# Nanobody design review: a Paenibacillus DUF2533 protein

The site on this DUF2533 domain-containing protein from Paenibacillus posed a mixed chemical problem. Its helices presented hydrophobic side chains right beside charged ones, while an adjoining loop exposed polar backbone groups. A binder had to cover the nonpolar surface and also compensate any polar groups it took away from water.

Target sequence: MNVHEAITNHTRKQNAHLERFLELENEREAAIEEAIALCIAGEPFSVDAINAATDRINRHARNGISPTRVHVTPDMVREAARKKLK

Starting binder, a 120-residue nanobody (VHH): DVQLVESGGGLVQPGGSLRLSCAASGFTSSIDAMGWFRQAPGKEREFIGSIDVGSGSTFYAVSEKGRFTISRDNSKNTLYLQMNSLRPEDTAVYYCAATDFRSRSKYDYWGQGTLVTVSS

Predicted complex (target, then binder):
Amino acid sequence: MNVHEAITNHTRKQNAHLERFLELENEREAAIEEAIALCIAGEPFSVDAINAATDRINRHARNGISPTRVHVTPDMVREAARKKLK
Amino acid sequence: DVQLVESGGGLVQPGGSLRLSCAASGFTSSIDAMGWFRQAPGKEREFIGSIDVGSGSTFYAVSEKGRFTISRDNSKNTLYLQMNSLRPEDTAVYYCAATDFRSRSKYDYWGQGTLVTVSS
């Protein structure tokens, strides 16, 4: 592998890593929005799907350079719902 | 809600150093990342760099040229920007920013800024 191929392979691997992160983040964001919608509607909600996605993101960050995410508590969902109603 | 307050700005001579601080308060357990931005008069706001709260990993804008160092004190919820070898073109208002747990890789919380003037 020559120098140009090595540089191109490094860039491609980092781009793929970030693309996978974005997929995982979209899954987490969808779960968060669902929980907030239930909370606004006064329905029972859970953070389990959110935190399953959070765990996948954090495991992914062990294999490359990408962001991590905090685990979400029910109080965080309630606060976000309260802000949205304003 | 998260509140961010910058401090440490002031007048410094070219070649000097300055350390900015950003104190975070409120619902800080929801923050995923914190970052520094600056805006010079008549220019667009410019990203300097960021730190991932969970991992402590830092990321710097390419234009930074290695003169600035970002760090965070987890016990005090305080973000720092160490600026060395300052130049007149570094004159700007410096802003601290943070993402919340709903992060779409954007900064939802901003401080009011602290002015840094680099002049002889």

All structures and binding effects described here were computed, and none was measured. Residues are numbered sequentially along each chain, not by an antibody scheme. Each step made one substitution in the current lead and was judged against it.

In the starting model, the binder's CDR3 faced the helices, with F101 among hydrophobic side chains, R102 against target I32 and R104 against target E29. Binder D32 in CDR1 and D52 in CDR2 met the target loop from T68 to V70. Binder F27 lay on target D75, M76 and E79, and the binder's framework residue D1 formed a salt bridge with target K83.

## CDR3 and the helical face

Step 1 swapped in S105→G, and the nanobody ended up a stronger predicted binder. Both serine and glycine at this CDR3 position only grazed target E25 and R69, but the neighbouring binder residue R104 gained packing against E25. Glycine may have let the loop adjust and bring the arginine toward that acidic side chain. The variant became the current lead.

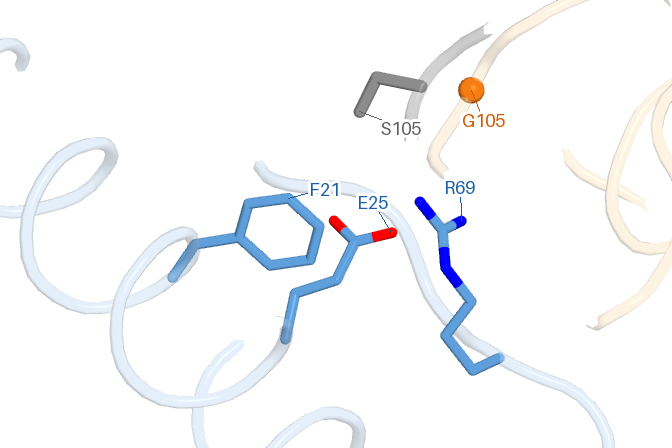
S105→G near target F21, E25 and R69, with the old side chain in gray, the new one in orange and target residues in blue. Dashes in these pictures mark polar contacts in a single prediction; only those that persist from model to model count as bonds in the text.

In step 2, the binder carrying F101→M was computed to bind far less favorably than the current lead. Phenylalanine had rested against target I32, V72, M76 and A80, with its backbone hydrogen-bonded to target R28. The methionine variant could not be placed reliably. A flexible chain, although hydrophobic, probably could not replace a broad, rigid ring, and F101 stayed.

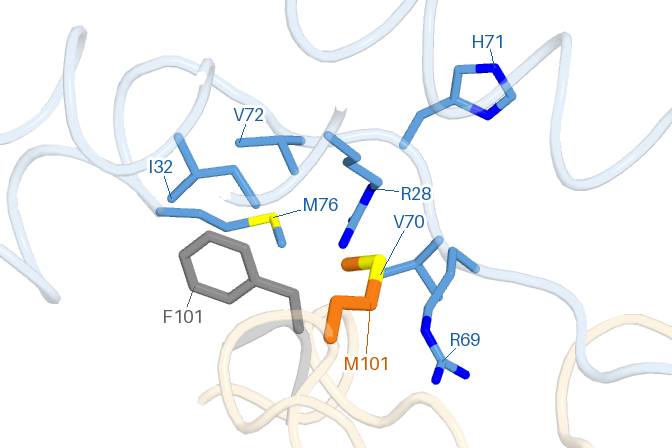
F101→M laid onto the earlier design's pose, with target R28, I32, V72 and M76.

## The target loop and the interface rim

For step 3, the model indicated that D32→L greatly weakened the interface. In the current lead, this CDR1 aspartate lay against target R69, formed a salt bridge with it and hydrogen-bonded to the backbone of target V70. Leucine can make neither polar interaction, which may be why no dependable complex emerged. It was not kept.

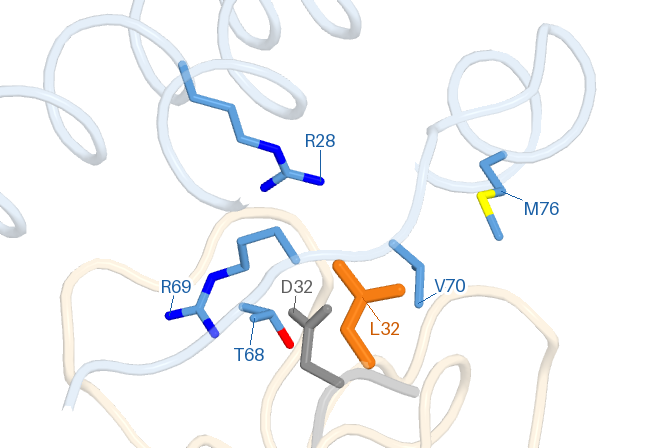
D32→L beside target T68, R69 and V70.

Step 4 tried D100→Y in CDR3, and predicted binding went sharply down. The aspartate had only brushed target K83, so lost contacts did not explain why the variant had no well-defined binding position. The bulky ring may have crowded the interface or distorted CDR3. The current lead was unchanged.

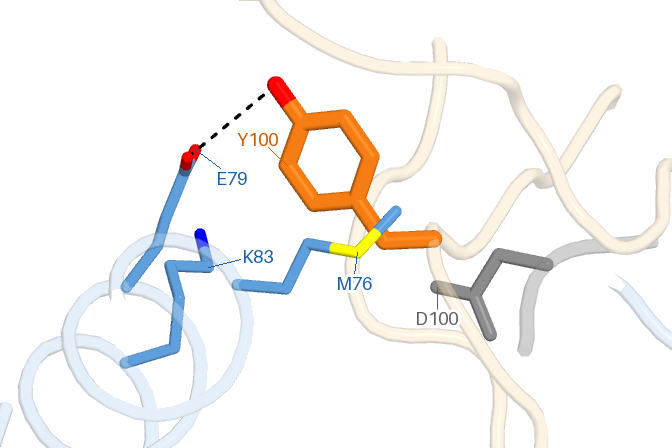
D100→Y with target M76, E79 and K83.

## The hydrophobic patch and its polar flanks

The F101→W variant of step 5 was predicted to be better able to bind the target. Tryptophan covered the same target residues, I32, V72, M76 and A80, without the backbone hydrogen bond to target R28. Binder F27 also lost its packing on target E79, and binder Y109 its hydrogen bond to target K83. The larger indole presumably filled the patch well enough to outweigh those losses. W101 joined G105 in the current lead.

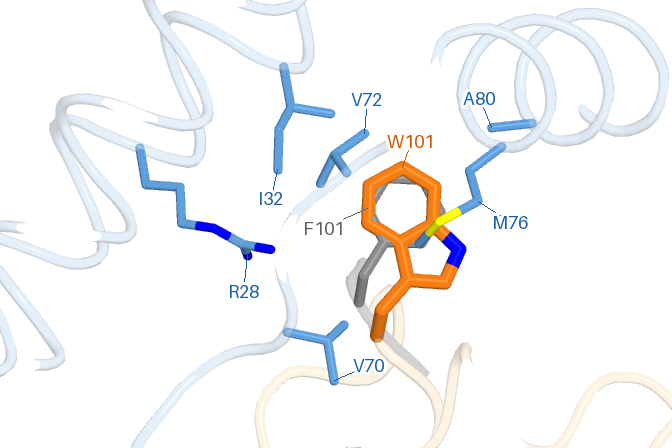
F101→W among target R28, I32, V72, M76 and A80.

With D52→Y swapped in at step 6, the design ended up a weaker binder in the model. The CDR2 aspartate had sat against target T68 and hydrogen-bonded to both its side chain and its backbone. Tyrosine leaned on target P67 instead. New contacts nearby, from binder V53 to target V70 and binder S55 to T68, apparently did not repay the loss of the paired bonds, and D52 was retained.

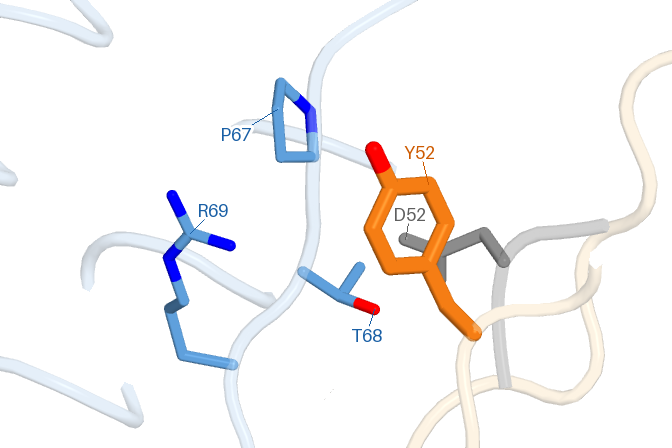
D52→Y next to target P67, T68 and R69.

Computationally, the binder carrying R102→E in step 7 bound less favorably than the current lead. This CDR3 arginine had formed salt bridges with target E29 and E33 while lying against target I32. Glutamate made only glancing contact with target I32 and A80. Binder W101 picked up contacts with target R28 and V77, but losing both salt bridges probably mattered more, and the variant was dropped.

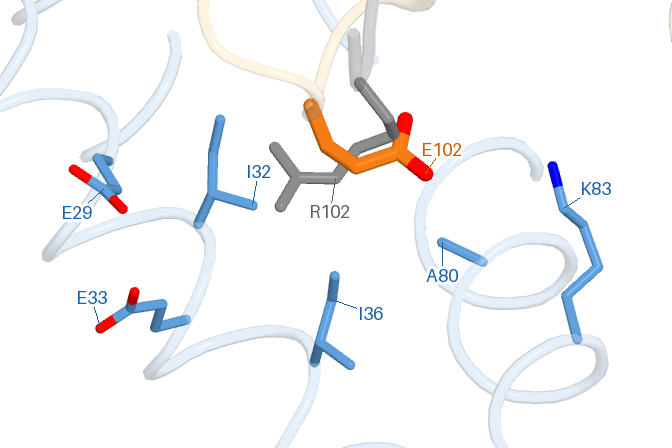
R102→E with target E29, I32, E33 and A80.

In step 8, the model suggested that D52→N severely weakened the interface. Asparagine kept a hydrogen bond to target T68 but lost the backbone bond and the packing there. Among other shifts, binder D32 stopped packing on target R69 and, as with tyrosine, binder D1 lost its salt bridge to target K83. The position seemed to need the carboxylate's two acceptor oxygens, although the contacts did not clearly explain why asparagine fared worse than tyrosine. Aspartate stayed.

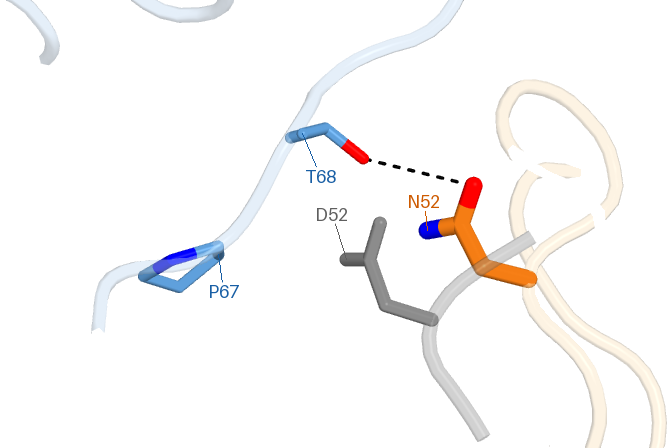
D52→N beside target P67 and T68.

Step 9 introduced W101→Y, and computed binding fell steeply. Where tryptophan had covered target I32, V72, M76 and A80, tyrosine gave no trustworthy bound structure and was set aside. Since phenylalanine had been tolerated, the likely cause was the added hydroxyl, which is costly to bury without a hydrogen-bond partner.

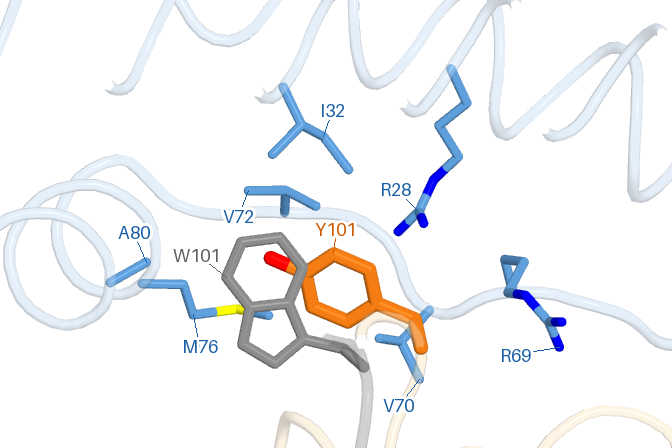
W101→Y laid onto the earlier design's pose, with target I32, V72, M76 and A80.

## CDR1 and CDR2 along the target loop

The D32→S variant of step 10 was expected to be much less able to bind. Serine only skimmed target V70, giving up the aspartate's hydrogen bond to that backbone and its salt bridge and packing with target R69. Binder D52 also lost its packing on target T68. A short, neutral hydroxyl appeared to lack the necessary reach and charge, and it was not adopted.

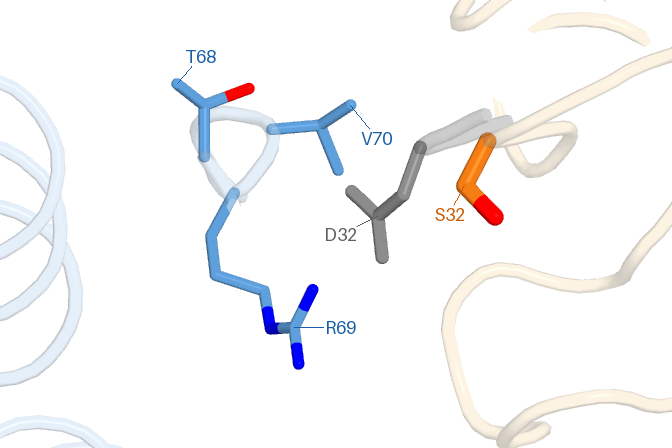
D32→S with target T68, R69 and V70.

Step 11 swapped in D32→F and produced a far weaker predicted binder. The ring could not reproduce the polar bonds to target R69 and V70, and the variant's placement was uncertain. Aliphatic, small polar and aromatic replacements had now all fared badly, pointing to a need for the carboxylate itself. D32 remained.

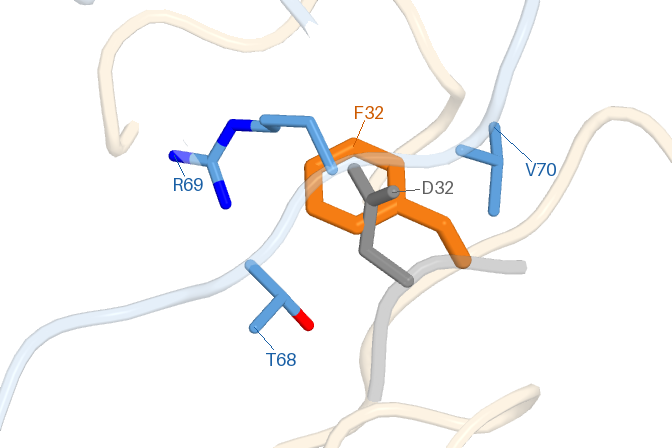
D32→F near target T68, R69 and V70.

In step 12, the binder carrying S55→Q in CDR2 was computed to bind much less favorably than the current lead. Serine had scarcely reached target T68, whereas glutamine lay against both T68 and target N58. Binder F27 and V53 also gained packing, while binder W101 lost contact with target A80. These changes did not readily explain so large a drop, and S55 was kept.

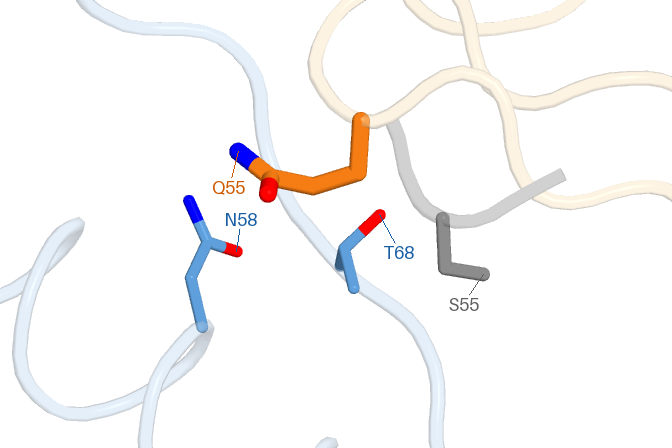
S55→Q with target N58 and T68.

## The helical face and its periphery

According to the model, R102→G in step 13 weakened the interface. Glycine kept only marginal contact with target E29 and I32, in place of the arginine's salt bridges to target E29 and E33 and its packing on I32. Removing the side chain and reversing its charge had both hurt, suggesting that arginine's own contacts were valuable. R102 stayed.

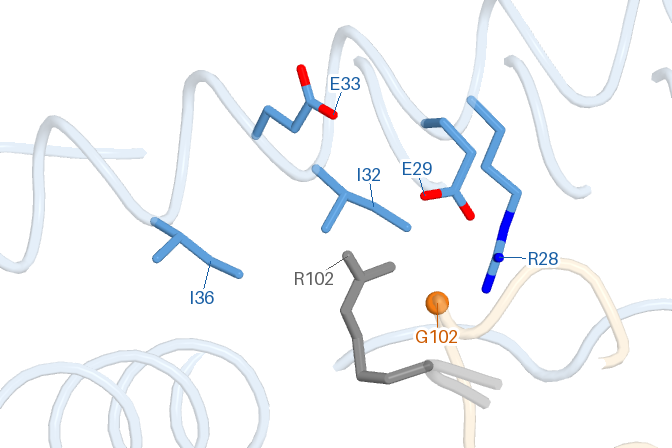
R102→G near target E29, I32 and E33.

Step 14 made S29→V in CDR1, and predicted binding stayed about level. Either side chain only grazed target V70, consistent with a peripheral position. Binder W101 lost its contact with target A80 here too, so that loss alone was unlikely to explain the result with S55→Q. The current lead kept its serine.

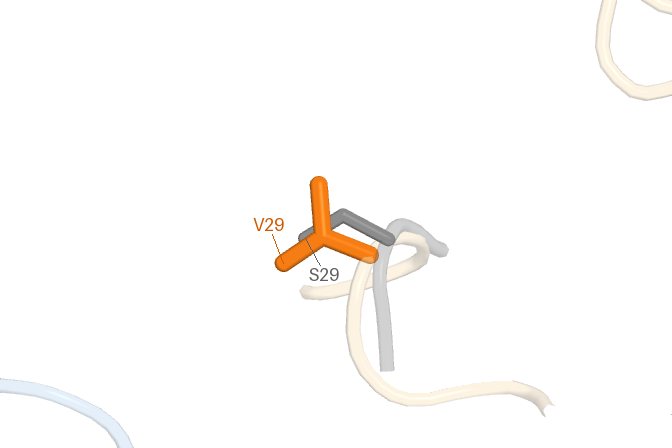
S29→V, with no target residue close enough to be drawn.

The W101→E variant of step 15 was predicted to be far less able to bind the target. It gave no credible bound arrangement and was discarded. Glutamate removed the ring that had covered target I32, V72, M76 and A80, and would probably have forced a charge against that nonpolar surface.

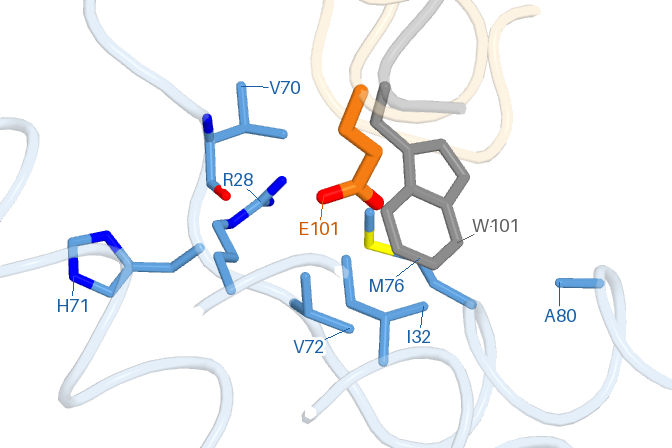
W101→E laid onto the earlier design's pose, with target I32, V72, M76 and A80.

Swapping in D100→G at step 16 gave a stronger binder in the model, and the substitution was carried forward. Neither residue held a steady contact with the target, so direct interactions did not explain the gain. Given the earlier result with tyrosine, a small, flexible residue may have helped CDR3 seat the adjacent W101.

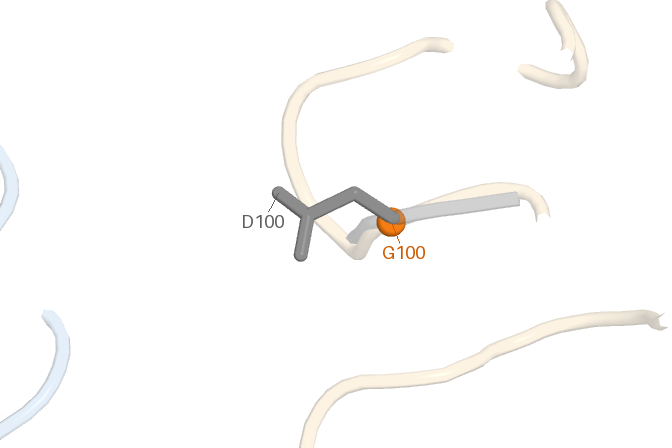
D100→G, with no target residue near enough to be shown.

## The whole interface

The best design of the series combined D100→G, F101→W and S105→G. It was predicted to bind far better than the starting nanobody, and its interface was modelled with confidence.

Final sequence: DVQLVESGGGLVQPGGSLRLSCAASGFTSSIDAMGWFRQAPGKEREFIGSIDVGSGSTFYAVSEKGRFTISRDNSKNTLYLQMNSLRPEDTAVYYCAATGWRSRGKYDYWGQGTLVTVSS

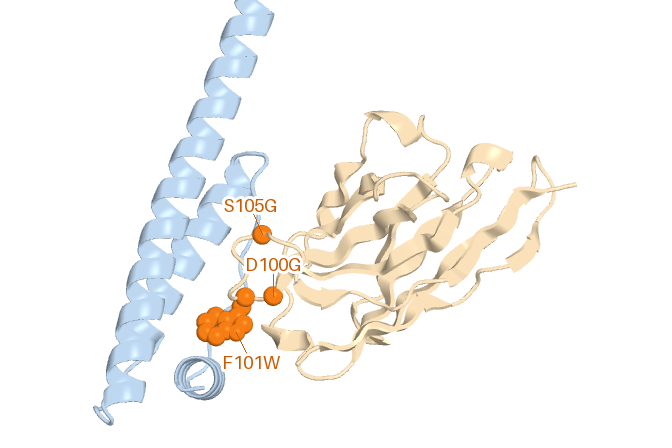
The final complex, with the target in pale blue, the binder in pale orange and the side chains that differ from the start as orange spheres.

The predictions favored a large, mostly nonpolar aromatic at binder position 101, over target I32, V72, M76 and A80. Tryptophan ranked above phenylalanine, with methionine, tyrosine and glutamate far behind. Along the target loop they favored two binder aspartates, D32 for target R69 and the V70 backbone, and D52 for target T68. Binder R102 was preferred opposite target E29 and E33.

The final model also had binder R104 engaging target E25, N26 and E29, binder F27 on target M76, and binder D1 paired with target K83, but those positions were never varied.

Around these contacts, the predictions favored glycine at binder positions 100 and 105 and accepted serine or valine at 29. They argued against tyrosine at 100, glutamine at 55, and removing the charge at 32, 52 or 102, even by a change as modest as D52→N.